The target is a peptidoglycan hydrolase-like protein with a peptidoglycan-binding domain, from Bacillaceae.

Target sequence: MILRHGDRGKNVEQLQEDLLTLGENLPNYGADGHFGDETEAAVRSFQSRHNLHVDGVVGPETFGQIERLLAADEELYRVQVGAFSTRENAETIEEQLKNDGYDTYIVKG

Starting nanobody, numbered sequentially along the chain: EVQLVESGGGLVQAGGSLRLSCAASGSVDGYGSARWYRQAPGKQRELVASIRFSGKKEYVDSVKGRFTISRDNAENTLYLQMNSLKPEDTAVYYCWDASVLYDSDDYWGQGTQVTVSS

Predicted structure:
């Protein structure tokens, strides 16, 4: 799917809602389902901010970045509770936290 | 040409359940959301639930805990499981799907009637 200046419909409305959610501006028309000058400017701004090819055209790469950012915005505040040189020490703390009702991960790296 | 086909409505007693389906005939992209709207007699169409391609779900407050939206991306089919139905849920239900490739039209399907008797 490719969306560009002149396009209209539900796909454009969705794009505009997502751009607004991700901090772009549509000050005159908002998410009206019409890909006009202000939507193109918001797309170019989004592409520039995220190091995409800046062409004002929304293709798979731009859509992919939008979805990735919206998935990352799933309301997780992560707290790293420690870093350990052995997995056994990390697992000891993880077990204590799980026994206290927390959902935990161990990340190697 | 893209068509949205809603089905699964019917007459049910309060407290009952129905499962709505929406089949879209267009191509699916990995972007956007699918939604259920409803329109009661004499009222404007209102959003009920939405689901993104990623699986993130949102509901209007009046249906939270009673309705569950889901989507089979492989089958291009949107579902709405409606439990604990109330007379206030009586409406024509419409699907809306931004992840289906439309030409620039702004059309709605026929909808599916849900009638909840007291």
């Amino acid at each position: 799917m490719i969306l560009r200046h002149g396009d209209r419909g539900k796909n454009v409305e969705q794009l505009q809602e997502d751009l607004l959610t991700l901090g772009e501006n549509l000050p005159n028309y908002g998410a009206d389902g019409h890909f006009g000058d202000e939507t193109e400017a918001a797309v170019r701004s989004f592409q520039s901010r995220h190091n995409l090819h800046v062409d004002g055209v929304v293709g798979p790469e731009t859509f992919g970045q939008i979805e990735r950012l919206l998935a990352a915005d799933e309301e997780l505040y992560r707290v790293q509770v420690g870093a350990f040189s052995t997995r056994e020490n990390a697992e000891t703390i993880e077990e204590q936290l799980k026994n206290d009702g927390y959902d935990t991960y161990i990340v190697k790296g | 040409e893209v068509q949205l086909v809603e089905s699964g409505g019917g007459l049910v007693q309060a407290g009952g359940s129905l499962r709505l389906s929406c089949a879209a005939s267009g191509s699916v992209d990995g972007y956007g959301s699918a939604r259920w709207y409803r329109q009661a007699p004499g009222k404007q169409r209102e959003l009920v639930a939405s689901i993104r391609f990623s699986g993130k779900k949102e509901y209007v407050d009046s249906v939270k805990g009673r309705f569950t939206i889901s989507r089979d991306n492989a089958e291009n089919t949107l579902y709405l499981q409606m439990n604990s139905l109330k007379p206030e849920d009586t409406a024509v239900y419409y699907c809306w799907d931004a992840s289906v490739l439309y030409d620039s039209d702004d059309y709605w399907g026929q909808g599916t009637q849900v009638t909840v008797s007291s």

Every structure and binding outcome here is computed rather than measured.

Round 1: D29E/F53I likely favors complex formation. In the binder's CDR1, Asp29 lies against target Met1 and hydrogen-bonds to its backbone; the longer Glu29 keeps only the packing. In CDR2, Phe53 has no steady partner, while Ile53 grazes target Glu67. Binder Ala98 also gains contact with target Lys10. These small shifts do not clearly explain the gain, and both swaps carry forward.

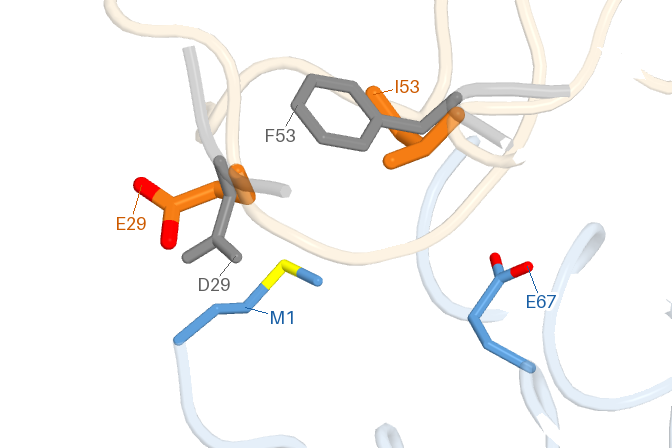
D29E/F53I near target Met1 and Glu67, with the old binder overlaid on the new pose, old side chains in gray, new ones in orange and target residues in blue. These views use one predicted model apiece and draw its polar contacts as dashes; the discussion ignores those that don't recur across predictions.

Round 2: in silico, the Y31F/Y102T variant's affinity falls far below that of the best design so far. Binder Tyr31 nestles among target Met1, Gln14, Leu15, Phe63, Ile66 and Glu67, hydrogen-bonding to Asp18 and the Gln14 backbone. Phenylalanine keeps the ring but lacks the hydroxyl. In CDR3, threonine removes the Tyr102 ring that rests on target Lys10. Either loss could matter, and the variant cannot be placed reliably on the target.

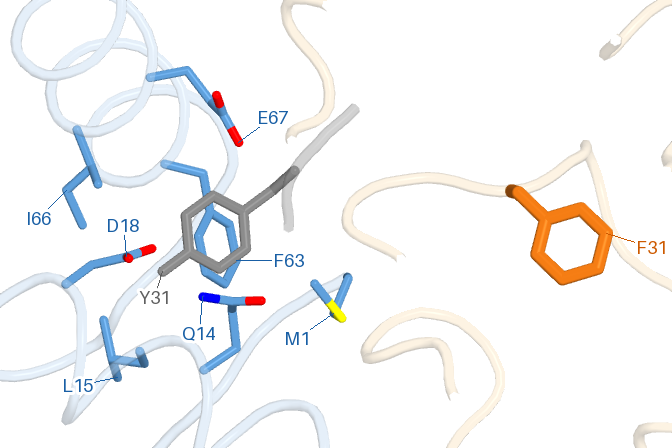
Y31F on the earlier pose, among target Met1, Gln14, Leu15, Asp18, Phe63, Ile66 and Glu67.

Round 3: when G30M is introduced into the best design so far, predicted binding declines sharply. Binder Gly30 only brushes target Glu67, so contacts do not explain this. Glycine may allow a CDR1 backbone shape that seats neighboring Tyr31 and that methionine cannot easily adopt.

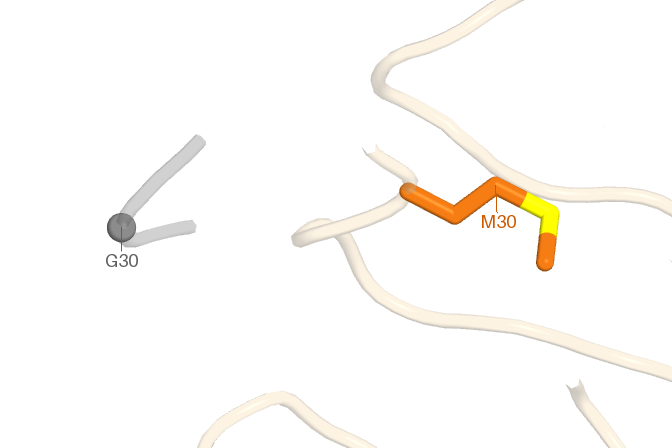
G30M on the earlier pose, with no target residue close enough to draw.

Round 4: Y31N likely disfavors complex formation, and strongly. Asparagine can form hydrogen bonds, but it is probably too short to reach target Asp18 as binder Tyr31 does, and it has no ring to lay against target Leu15, Phe63 and Ile66. No dependable complex emerges, and this lone swap ties the loss to position 31.

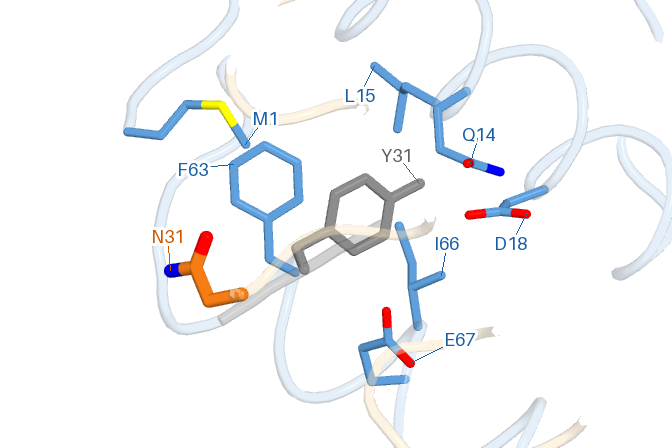
Y31N on the earlier pose, among target Met1, Gln14, Leu15, Asp18, Phe63, Ile66 and Glu67.

Round 5: the R52K/L101F variant's computed affinity drops steeply relative to the best design so far. Binder Arg52, in CDR2, forms salt bridges with target Asp18 and Glu67 and leans on Leu70. Lysine keeps the charge but lacks the broad guanidinium group that may be needed to span both acids. Phenylalanine also adds bulk where binder Leu101 meets target Met1, so the cause is unresolved.

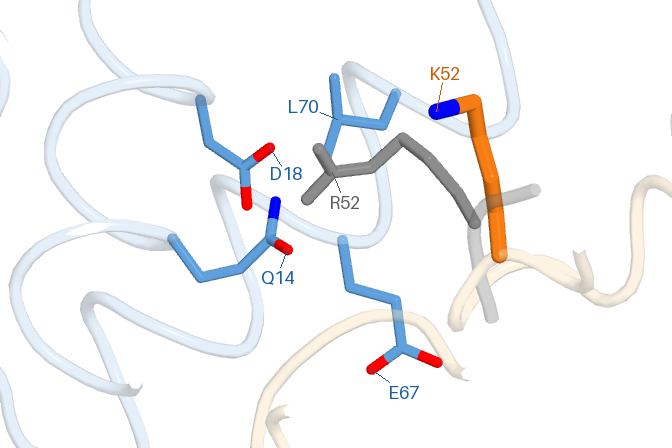
R52K with target Gln14, Asp18, Glu67 and Leu70.

Round 6: with G30E/R35D in the best design so far, modelled binding declines severely. Binder Arg35 forms a salt bridge with target Glu17, and aspartate would turn that attraction into a pairing of like charges. Glu30 replaces the flexible CDR1 glycine with an acid near target Glu67. Both plausibly suit this acidic surface poorly.

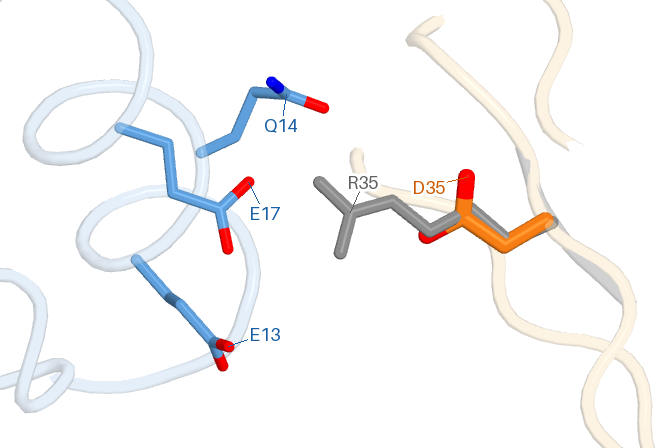
R35D on the earlier pose, with target Glu13, Gln14 and Glu17.

Round 7: D105F/Y107W likely disfavors complex formation by a wide margin. In CDR3, Asp105 just reaches target Arg8, and the Tyr107 backbone hydrogen-bonds to target Lys10. Tryptophan could in principle keep a backbone bond, so the contacts offer no clear explanation. The larger rings may disturb the loop, or the acid may be missed beside this basic patch.

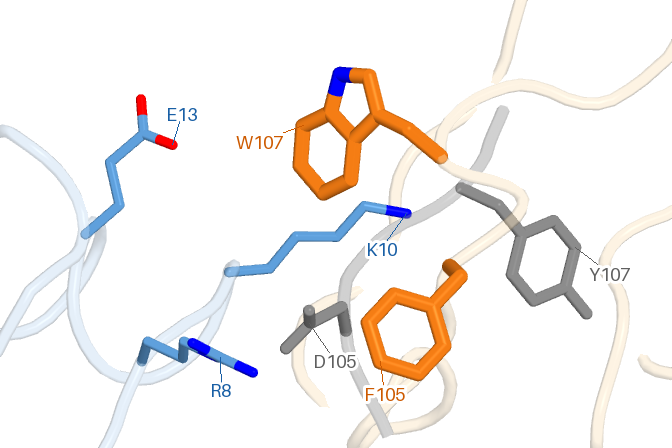
D105F/Y107W on the earlier pose, with target Arg8, Lys10 and Glu13.

Round 8: in silico, the S33Q/R52H variant's affinity is far lower than that of the best design so far. Binder Ser33 hydrogen-bonds to target Gln14 through both backbone and side chain, a close fit that glutamine may crowd. Histidine is shorter than binder Arg52 and mostly neutral, so it is unlikely to keep the salt bridges to target Asp18 and Glu67. The two effects cannot be separated.

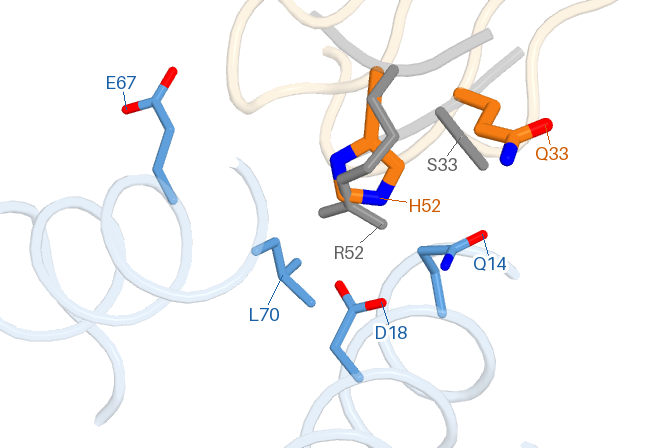
S33Q/R52H with target Gln14, Asp18, Glu67 and Leu70.

Round 9: when A98E enters the best design so far, predicted binding weakens greatly. Ala98, in CDR3, tucks against target Lys10 and Gln14, and its backbone hydrogen-bonds to target Asn11. Although an acid might seem a good partner for that lysine, the result suggests too little room for a long, charged side chain.

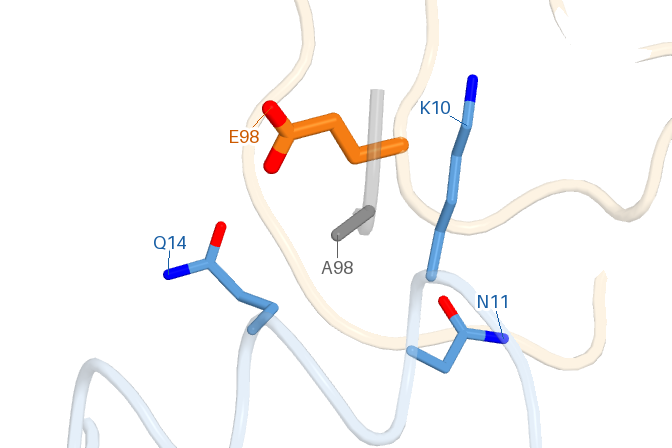
A98E with target Lys10, Asn11 and Gln14.

Round 10: R52K/D105I likely disfavors complex formation heavily. Lysine again replaces the binder arginine that links target Asp18 and Glu67, while isoleucine removes the binder acid near target Arg8. R52K has now fared badly with different companions, which casts suspicion on it, though neither round isolates it.

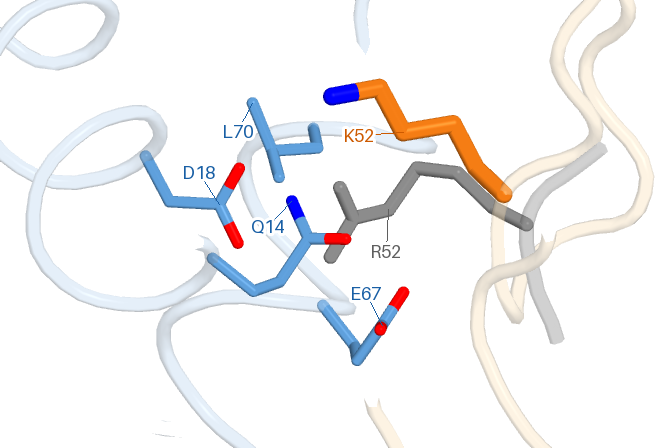
R52K on the earlier pose, with target Gln14, Asp18, Glu67 and Leu70.

Round 11: the Y31T/K57N variant's modelled affinity sinks far below that of the best design so far. Threonine has a hydroxyl, but neither the reach of binder Tyr31 toward target Asp18 nor its broad packing surface. In CDR2, Lys57 touches the target's Asp103 and forms a salt bridge with it, which neutral asparagine cannot do. Both losses may contribute.

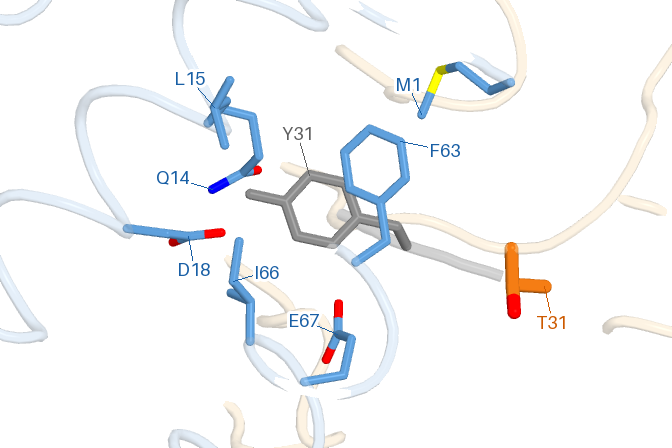
Y31T on the earlier pose, among target Met1, Gln14, Leu15, Asp18, Phe63, Ile66 and Glu67.

Round 12: when Y31V/G32R is introduced into the best design so far, expected binding declines drastically. Valine is hydrophobic but supplies neither the ring nor the hydroxyl of binder Tyr31. Binder Gly32 approaches target Glu67 closely enough for a backbone hydrogen bond, so arginine may be too bulky there despite its complementary charge. The variant's placement is too uncertain to test either idea.

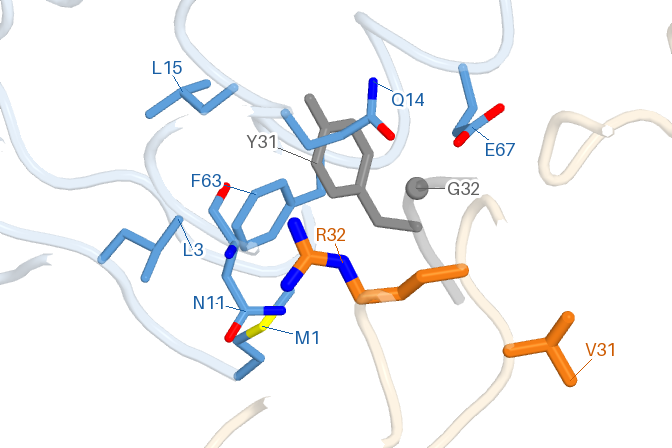
Y31V/G32R on the earlier pose, with target Met1, Leu3, Asn11, Gln14, Leu15, Phe63 and Glu67.

Round 13: L101K likely favors complex formation. Leu101, in CDR3, rests against target Met1, and Lys101 does the same, while binder Tyr31 loses its own contact with that methionine. No new salt bridge appears, so the contacts leave the gain unexplained. Perhaps lysine's hydrocarbon stem preserves the packing while its charged tip is better suited to solvent. The swap carries forward.

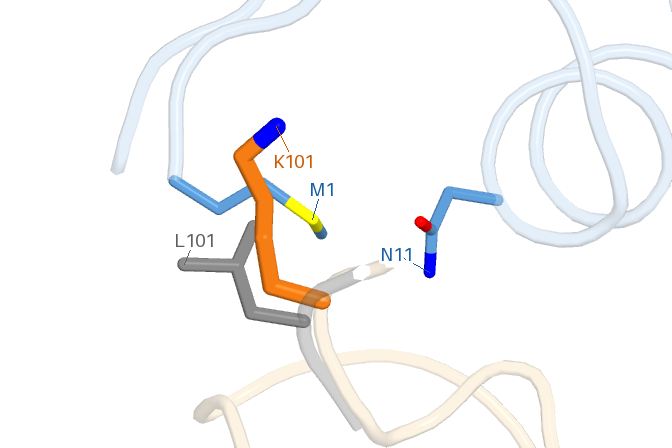
L101K with target Met1 and Asn11.

Round 14: in silico, the K56F/S99T variant's affinity improves over the best design so far. In CDR2, Lys56 only skims target Leu70, whereas Phe56 settles against target Glu74, perhaps along the carbon stretch of its side chain. Neither serine nor threonine at binder position 99 holds a steady target contact.

Elsewhere in CDR3, Asp106 now packs against target Gly9 and Lys10 and hydrogen-bonds to the Lys10 backbone, while binder Tyr107 gives up its packing on that lysine. The gain could come from the new ring, a shift in CDR3 or both. Both swaps are kept.

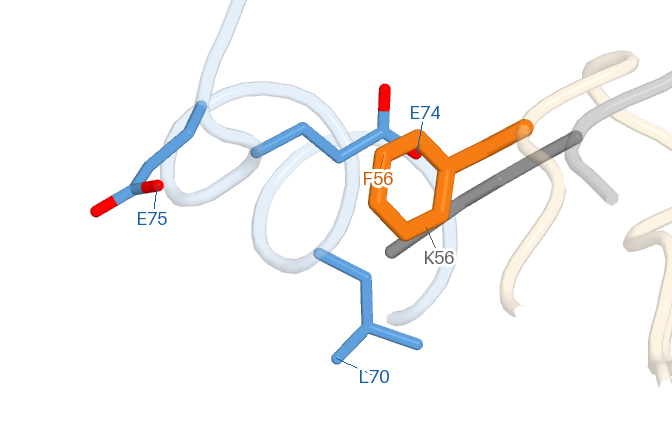
K56F with target Leu70, Glu74 and Glu75.

Round 15: with R52L/F56K in the best design so far, predicted binding declines steeply. Leucine cannot form the salt bridges that binder Arg52 makes with target Asp18 and Glu67, and restoring binder Lys56 removes the ring from target Glu74. Earlier designs tolerate Lys56, so the arginine's loss is the likelier main cause, though it is not tested alone.

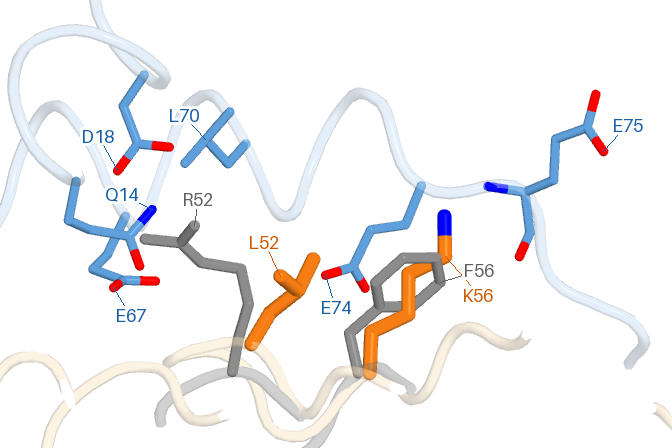
R52L/F56K on the earlier pose, with target Gln14, Asp18, Glu67, Leu70, Glu74 and Glu75.

Round 16: W96Y/D97M likely disfavors complex formation to a large degree. Trp96, in CDR3, lies across target Lys10 and Glu13, and tyrosine's smaller ring may cover them less well. Binder Asp97 has only a glancing contact with target Lys10 but might help shape the loop. Neither swap can be singled out.

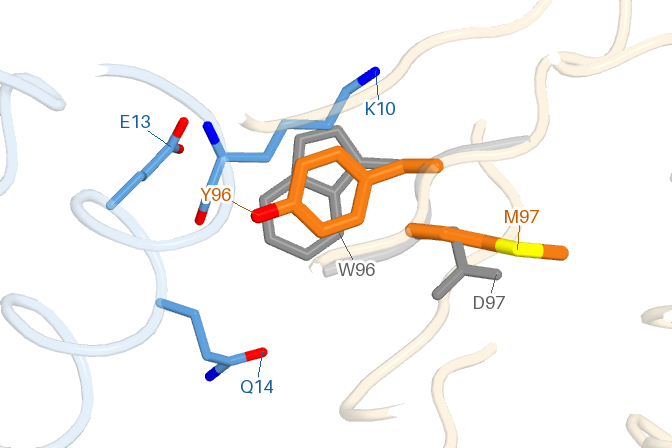
W96Y/D97M on the earlier pose, with target Lys10, Glu13 and Gln14.

The best design overall comes from round 14 and carries D29E/F53I/K56F/S99T/L101K. Its predicted binding is far better than that of the starting nanobody, and its interface is modelled with confidence.

Final sequence: EVQLVESGGGLVQAGGSLRLSCAASGSVEGYGSARWYRQAPGKQRELVASIRISGFKEYVDSVKGRFTISRDNAENTLYLQMNSLKPEDTAVYYCWDATVKYDSDDYWGQGTQVTVSS

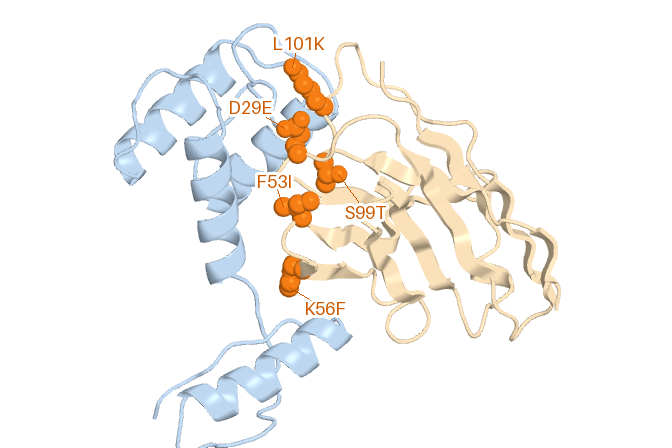
The whole final complex, with the target in pale blue, the binder in pale orange and the side chains that differ from the start as orange spheres.

Against this target, the predictions favor a binder anchored on the helical surface around target Gln14, Asp18 and Glu67. Binder position 31 is best served by tyrosine, with a ring for target Leu15, Phe63 and Ile66 and a hydroxyl for Asp18. Arginine is favored at binder position 52, facing target Asp18 and Glu67, and at 35, facing target Glu17, although that evidence comes from paired swaps. Small residues are favored at binder Gly30 and Ala98, and less certainly at Gly32 and Ser33.

CDR3 holds target Lys10 and Asn11 through backbone hydrogen bonds and the rings of binder Trp96 and Tyr102. The predicted gains come from around this core: Lys101 on its own, Glu29 with Ile53, and Phe56 with Thr99. The predictions argue against shrinking binder Tyr31, enlarging the small positions, replacing either arginine, even with lysine at 52, or pointing acids at the target's acidic helices.